The binder covers a mostly helical face of an anti-sigma factor antagonist from Thiorhodovibrio, where hydrophobic side chains lie among serines, exposed backbone and a rim of charged residues.

Target sequence: MMPSNGQHLDRNTNSMDILVEKQSDALVFVIKGRLDGSTAPRLQEQLISQLAAAPVVILDCAALDYISSAGLRVLLLATKECKKAKRPFGICNLQNEVQEVFKMSGFSSIIGIFDSREQALEKLVPPA

The starting binder is a 72-residue helical miniprotein: SDEMLKEFIIDLLDKLPGPGEFLKEAVLLMNEEQQEYFIKRMKKFIKKQGLDKQLKKFKKFEKEFDEFMKKQ

Co-folded model of the target and the binder:
Amino acid sequence: MMPSNGQHLDRNTNSMDILVEKQSDALVFVIKGRLDGSTAPRLQEQLISQLAAAPVVILDCAALDYISSAGLRVLLLATKECKKAKRPFGICNLQNEVQEVFKMSGFSSIIGIFDSREQALEKLVPPA
Amino acid sequence: SDEMLKEFIIDLLDKLPGPGEFLKEAVLLMNEEQQEYFIKRMKKFIKKQGLDKQLKKFKKFEKEFDEFMKKQ
Repeated sequence: MMPSNGQHLDRNTNSMDILVEKQSDALVFVIKGRLDGSTAPRLQEQLISQLAAAPVVILDCAALDYISSAGLRVLLLATKECKKAKRPFGICNLQNEVQEVFKMSGFSSIIGIFDSREQALEKLVPPA
Repeated sequence: SDEMLKEFIIDLLDKLPGPGEFLKEAVLLMNEEQQEYFIKRMKKFIKKQGLDKQLKKFKKFEKEFDEFMKKQ
């Protein structure tokens, strides 16, 4: 009963991959697959744990195929935590359908969204 | 197409009032002009999609949000 909450039976966590890269003074989370109720907790854990230490955090969503309200909730939390810490946070490379979710939900007005990783780095990372 | 957006809206609003605090927190990060635009656009889309139950839930959210803002 209790062990079934765990690891392997959460099959949809394997529908999302996260690669963390350091580029300039930014920590870039490369997200692949689906950000939904089954995968959102893993992103939340990895992302929130890094927000205190990383000067700039960028999510690269070029391979992100789907987002649910649970996924957006994680991004809202990251936005609020970065605002509180006075650290930039942004998202880049959204695919068209996912971008429409951000626009319709109003999240595009509260989350920094950039067309490319290069644009995000230019805007969010201070000049040397 | 609107399929992912419709699915997202159903997902979001079927969980109200459960995610009501979440949606309120998101809207509070917007300025007043953005809030008005968001609420108007969301209602229009939900109505256009024929999502009557979700429209009722969203209108209840709007009313509760307006009451909350009067107390600020």

Its first helix lies along the target's Y66, S69 and V101, its second crosses L76 and F107, and its third meets the stretch around M104. All structures here, and all gains, losses and ties in binding, come from computation rather than measurement. Each design changes the parent, the best binder so far.

## Design 1: M4F/L5I/L12Y

The binder's M4 rests against target Y66, E97, V98 and V101, L5 against V101 and M104, and L12 against S69. Is M4F/L5I/L12Y tolerated without loss of affinity?

Result: No, predicted affinity falls sharply. F4 and I5 keep the old partners, but Y12 hardly reaches target S69, and the binder's F8 loses that serine. The bulkier rings may unseat helix 1, though no single change can be blamed.

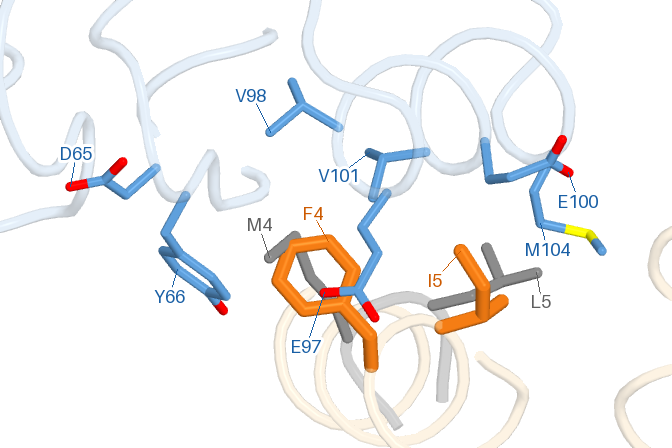
M4F and L5I near target Y66, V101 and M104, with old side chains gray, new ones orange and target residues blue. Throughout, dashed lines are the polar contacts of just the one model drawn; the text follows the consensus of the predictions, so the two can differ.

## Design 2: S1A/F22P/L29I

The binder's S1 grazes target E97, F22 lies against L72, R73, L76 and F107, and L29 meets L76, K80 and I110. Does S1A/F22P/L29I leave binding unchanged?

Result: No, predicted binding goes down. P22 reaches only target S69 and R73, and I29 lets go of L76. Uncovering this hydrophobic patch is a plausible cause.

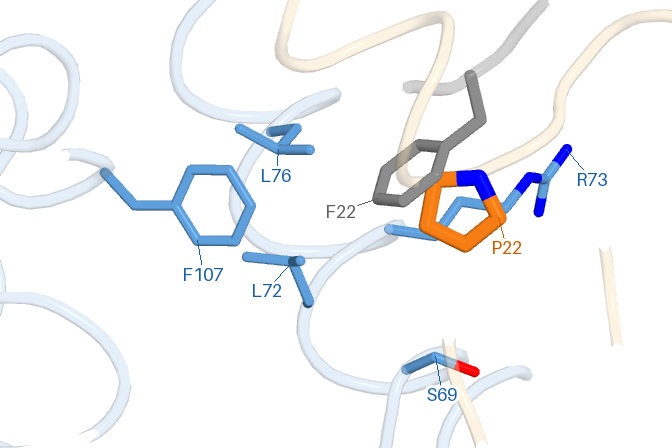
F22P with target L72, R73, L76 and F107.

## Design 3: E7R/A26W/F38A

The binder's E7 brushes target Y66, A26 touches L76 and F107, and F38 sits on S105. Does E7R/A26W/F38A retain, exceed or fall short of the parent's binding?

Result: It retains it in the prediction. R7 packs against target Y66 but nears the like-charged R34. W26 hydrogen-bonds to the backbone of target S105, which A38 scarcely touches. Gains and losses may cancel.

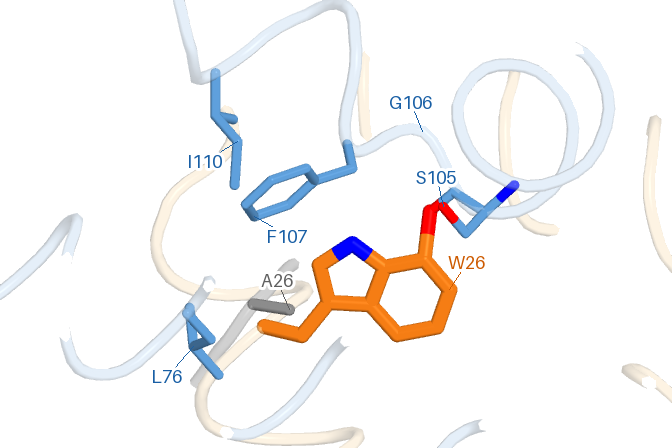
A26W with target L76, S105 and F107.

## Design 4: Q34L

The binder's Q34, in helix 3, leans on target S109. Can it become leucine without costing affinity?

Result: No, modelled affinity drops. L34 makes only a glancing contact with the serine. A polar side chain probably suits this hydroxyl-bearing spot better.

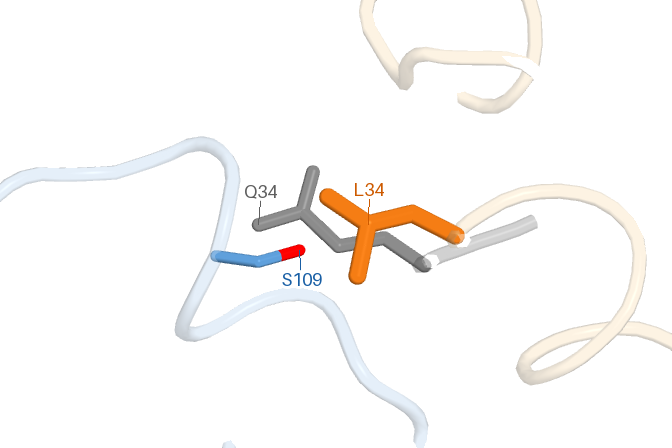
Q34L beside target S109.

## Design 5: F8M

The binder's F8 nestles among target S68, S69, L72, V101 and S105. Is binding the same with F8M?

Result: No, it is predicted to weaken. M8 keeps most of these partners and adds target I67 but loses S105, while the binder's D11 loses its bond to the S69 backbone. With these neighbours, a flexible chain may brace helix 1 less well than a ring.

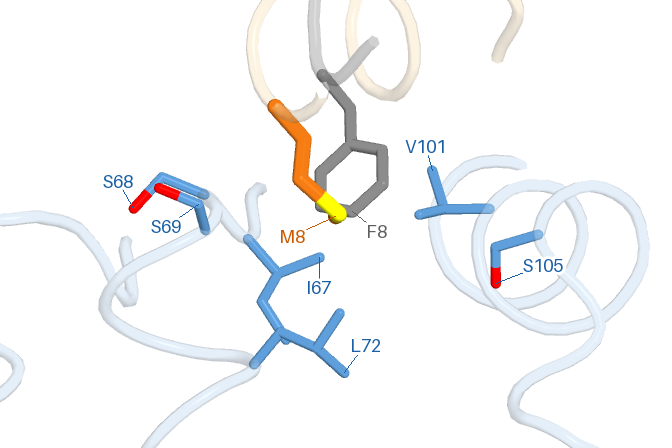
F8M among target S69, L72, V101 and S105.

## Design 6: M4A

The binder's M4 spans target Y66, E97, V98 and V101. Does M4A match, beat or trail the parent?

Result: It trails in computed binding. A4 only skims target V101, and the binder's F8, A26 and M30 each lose a contact. In this parent, methionine may help hold the whole binder in position.

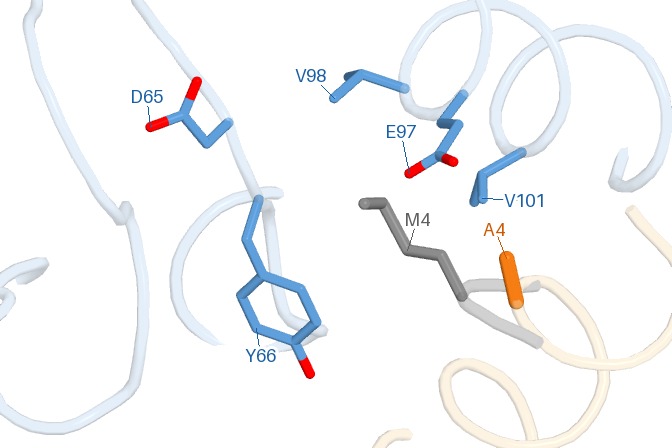
M4A with target Y66, E97, V98 and V101.

## Design 7: I9V/F38H/R41L

The binder's I9 grazes target M104, F38 rests on S105, and R41 touches M104 while hydrogen-bonding to the K103 backbone. Is I9V/F38H/R41L tolerated?

Result: Yes, and predicted affinity even improves, making this the parent. H38 hydrogen-bonds to target S109 and the K103 backbone, L41 stays against M104, and V9 remains marginal. Histidine plausibly suits the exposed polar groups while leucine suits the methionine, but their contributions cannot be separated.

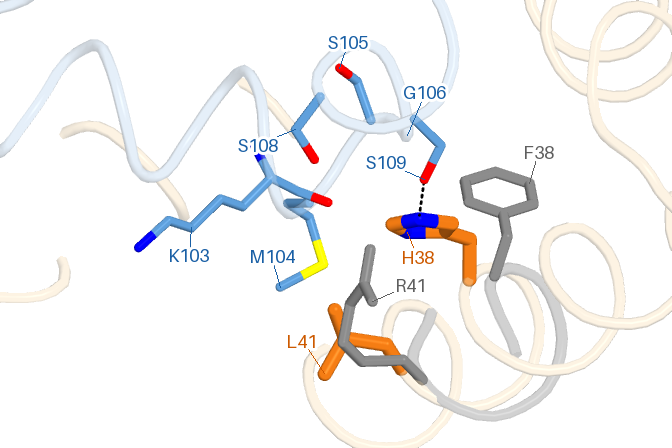
F38H and R41L with target K103, M104, G106 and S109.

## Design 8: V27M

The binder's V27, in helix 2, has no lasting contact with the target. Does V27M leave binding as it is?

Result: No, modelled binding goes up, and M27 is carried forward. It makes no lasting contact either. Elsewhere, the binder's L5 gains target E100 and F22 gains S105, while H38 loses its bond to S109. The contacts offer no clear explanation.

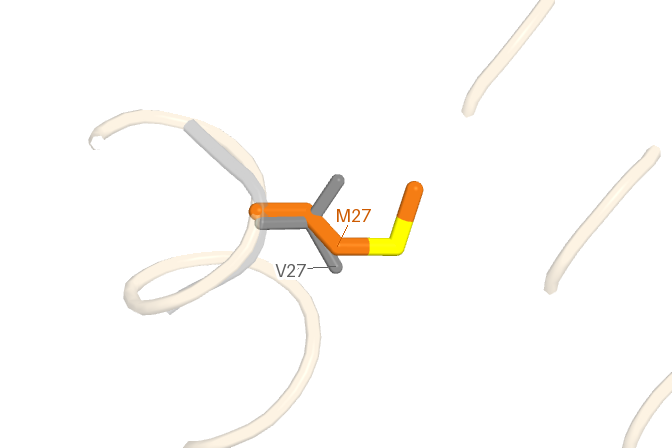
V27M, with no target residue close enough to draw.

## Design 9: E7T/F22E/H38F

The binder's E7 brushes target Y66, F22 covers L72, R73, L76, S105 and F107, and H38 now hydrogen-bonds to the backbone from M104 to G106. Does E7T/F22E/H38F retain, exceed or fall short of the parent's binding?

Result: It falls far short in the prediction. T7 stays peripheral, E22 keeps only target R73, and F38 packs without hydrogen bonds. Putting a charge at a hydrophobic patch and abandoning those backbone bonds probably both hurt.

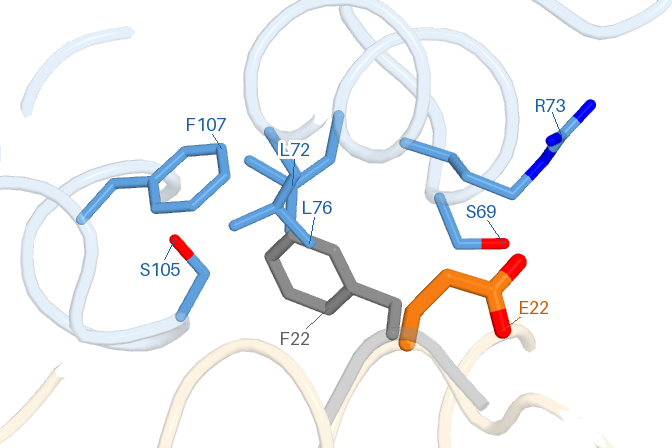
F22E with target L72, R73, L76 and F107.

## Design 10: D11L

The binder's D11 hydrogen-bonds to both the side chain and the backbone of target S69. Is D11L accepted without loss of affinity?

Result: No, affinity is predicted to fall. L11 has no stable partner, and the binder's L12 and K15 also lose target S69. Leucine's side chain cannot accept hydrogen bonds, which likely removes an anchor.

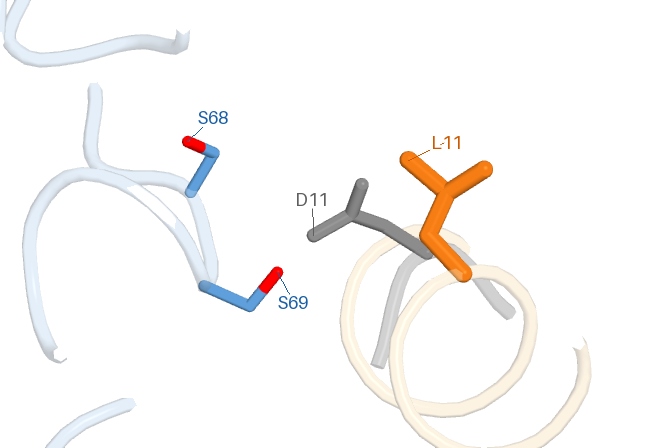
D11L beside target S68 and S69.

## Design 11: L5E/F8M/L12E

The binder's L5 meets target E100, V101 and M104, F8 sits between S69, L72 and V101, and L12 touches S69. Does L5E/F8M/L12E leave binding unchanged?

Result: Yes, computed binding is about the same. E5 sits near the like-charged target E100, M8 reaches M104 and S105, and E12 forms a hydrogen bond with S69 and a salt bridge with R73. These new bonds may offset the cost that F8M showed alone, although the parent also differs.

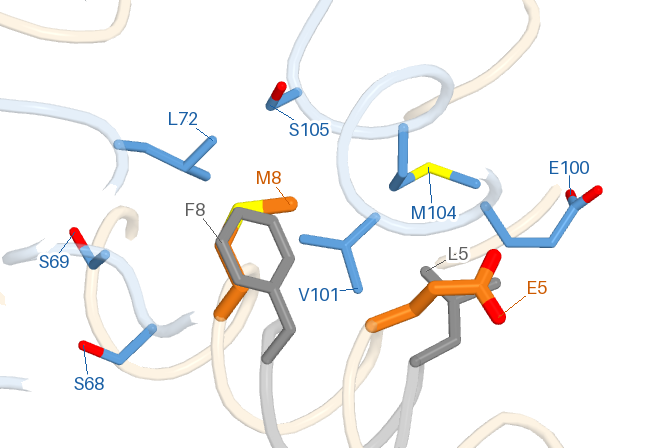
F8M and L5E with target L72, E100, V101 and M104.

## Design 12: G18N

The binder's G18 lies in the loop after helix 1, without a persistent target contact. Does G18N match, beat or trail the parent?

Result: It beats the parent in predicted binding and replaces it. The backbones of the binder's P17 and N18 now hydrogen-bond to target R73, and L16 settles against S69 and R73. Asparagine may favor a loop shape that fits this edge.

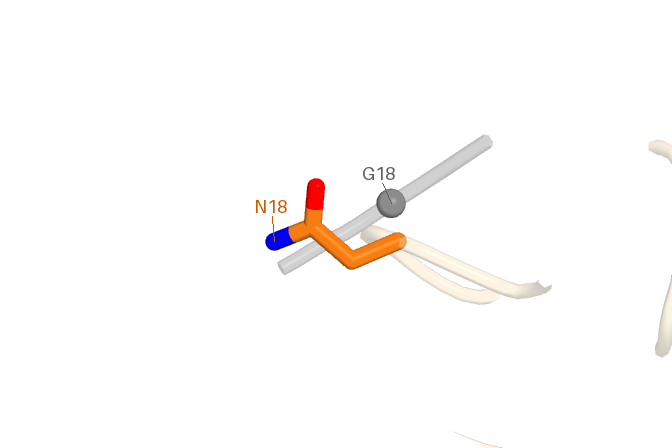
G18N, with no target residue near enough to be shown.

## Design 13: E21K

The binder's E21, in helix 2, makes no regular contact with the target. Is the charge reversal E21K tolerated?

Result: Yes, with predicted affinity essentially unchanged, so the parent stays. K21 also remains off the interface. The loop's backbone bonds to target R73 disappear, suggesting that they alone do not explain the gain from G18N.

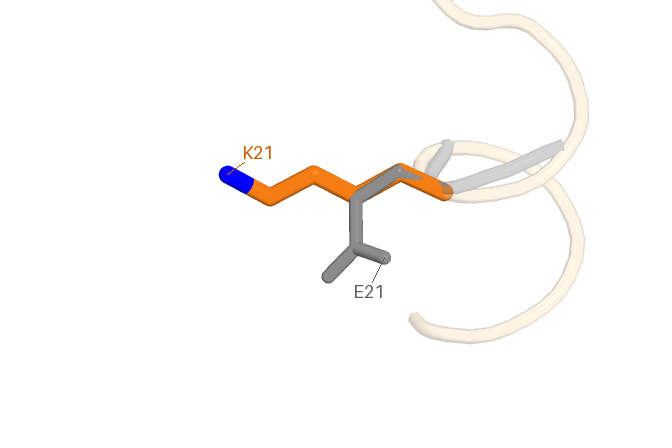
E21K, with no target residue within drawing range.

## Design 14: E7T

In this parent, the binder's E7 touches and hydrogen-bonds to target Y66. Is binding the same with E7T?

Result: Yes, modelled binding holds level. T7 keeps the packing without the hydrogen bond, so that bond appears dispensable. This hints that the other changes drove the loss in design 9.

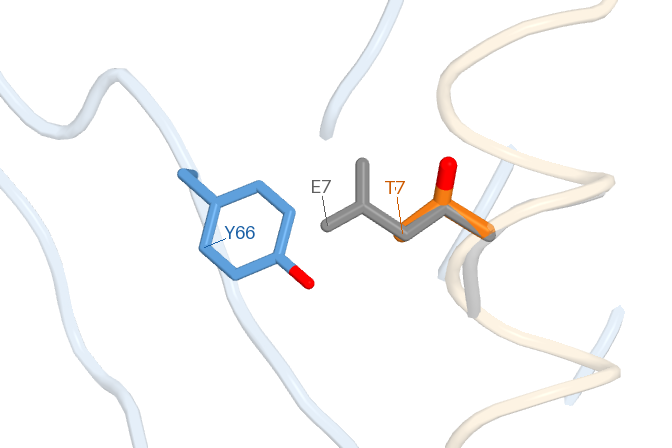
E7T beside target Y66.

## Design 15: M4A

The binder's M4 still spans target Y66, E97, V98 and V101. Does M4A retain, exceed or fall short of the current parent's binding?

Result: It retains it in the prediction, unlike in design 6, and the parent stands. A4 just grazes target E97, while the binder's S1 gains hydrogen bonds to E97 and E100. These bonds, or the changes adopted since, may make methionine less necessary.

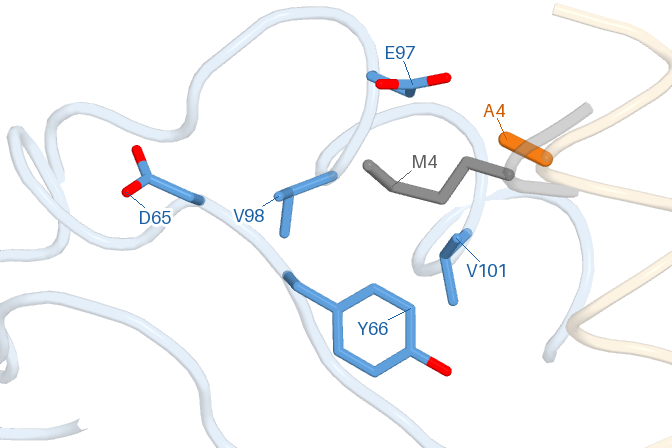
M4A with target Y66, E97, V98 and V101.

## Design 16: F22Y

The binder's F22 lies against target L72, R73, L76 and F107. Is F22Y, which adds only a hydroxyl, tolerated without loss of affinity?

Result: No, predicted affinity declines. Y22 loses target F107, and the loop's backbone bonds to R73 go too. The hydroxyl probably fits poorly in this hydrophobic patch, in line with the losses in designs carrying proline or glutamate here.

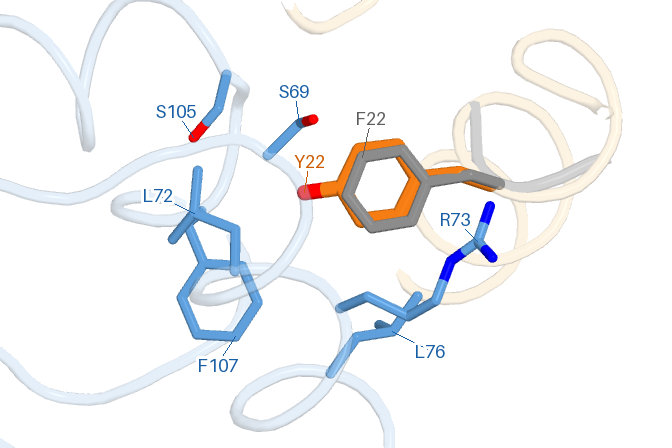
F22Y with target L72, R73, L76 and F107.

## What this target wants

The best binder is design 12, which carries I9V/G18N/V27M/F38H/R41L and is predicted to bind far better than the start.

Its sequence: SDEMLKEFVIDLLDKLPNPGEFLKEAMLLMNEEQQEYHIKLMKKFIKKQGLDKQLKKFKKFEKEFDEFMKKQ

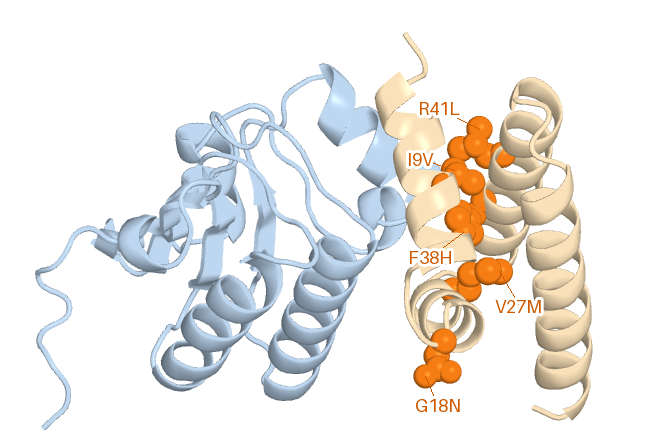
The final complex, with the target pale blue, the binder pale orange and side chains that differ from the start as orange spheres.

The predictions favor a hydrophobic center with well-placed polar partners around it. On the binder, that means phenylalanine at 22 over target L72, L76 and F107, phenylalanine at 8 between L72 and V101, and a hydrogen-bond acceptor such as D11 at target S69. Along the target's K103 to G106 stretch, they favor the binder's H38 against the backbone and L41 against M104, a pair introduced together with V9. The binder's N18 and M27 each help in the models, perhaps by adjusting its shape.

Binder positions 7 and 21 appear permissive, while the value of M4 and F8 depends on the surrounding sequence. The predictions argue against leucine in place of the polar D11 or Q34, against the bulkier helix 1 of M4F/L5I/L12Y, and against proline, charge or even an added hydroxyl at position 22.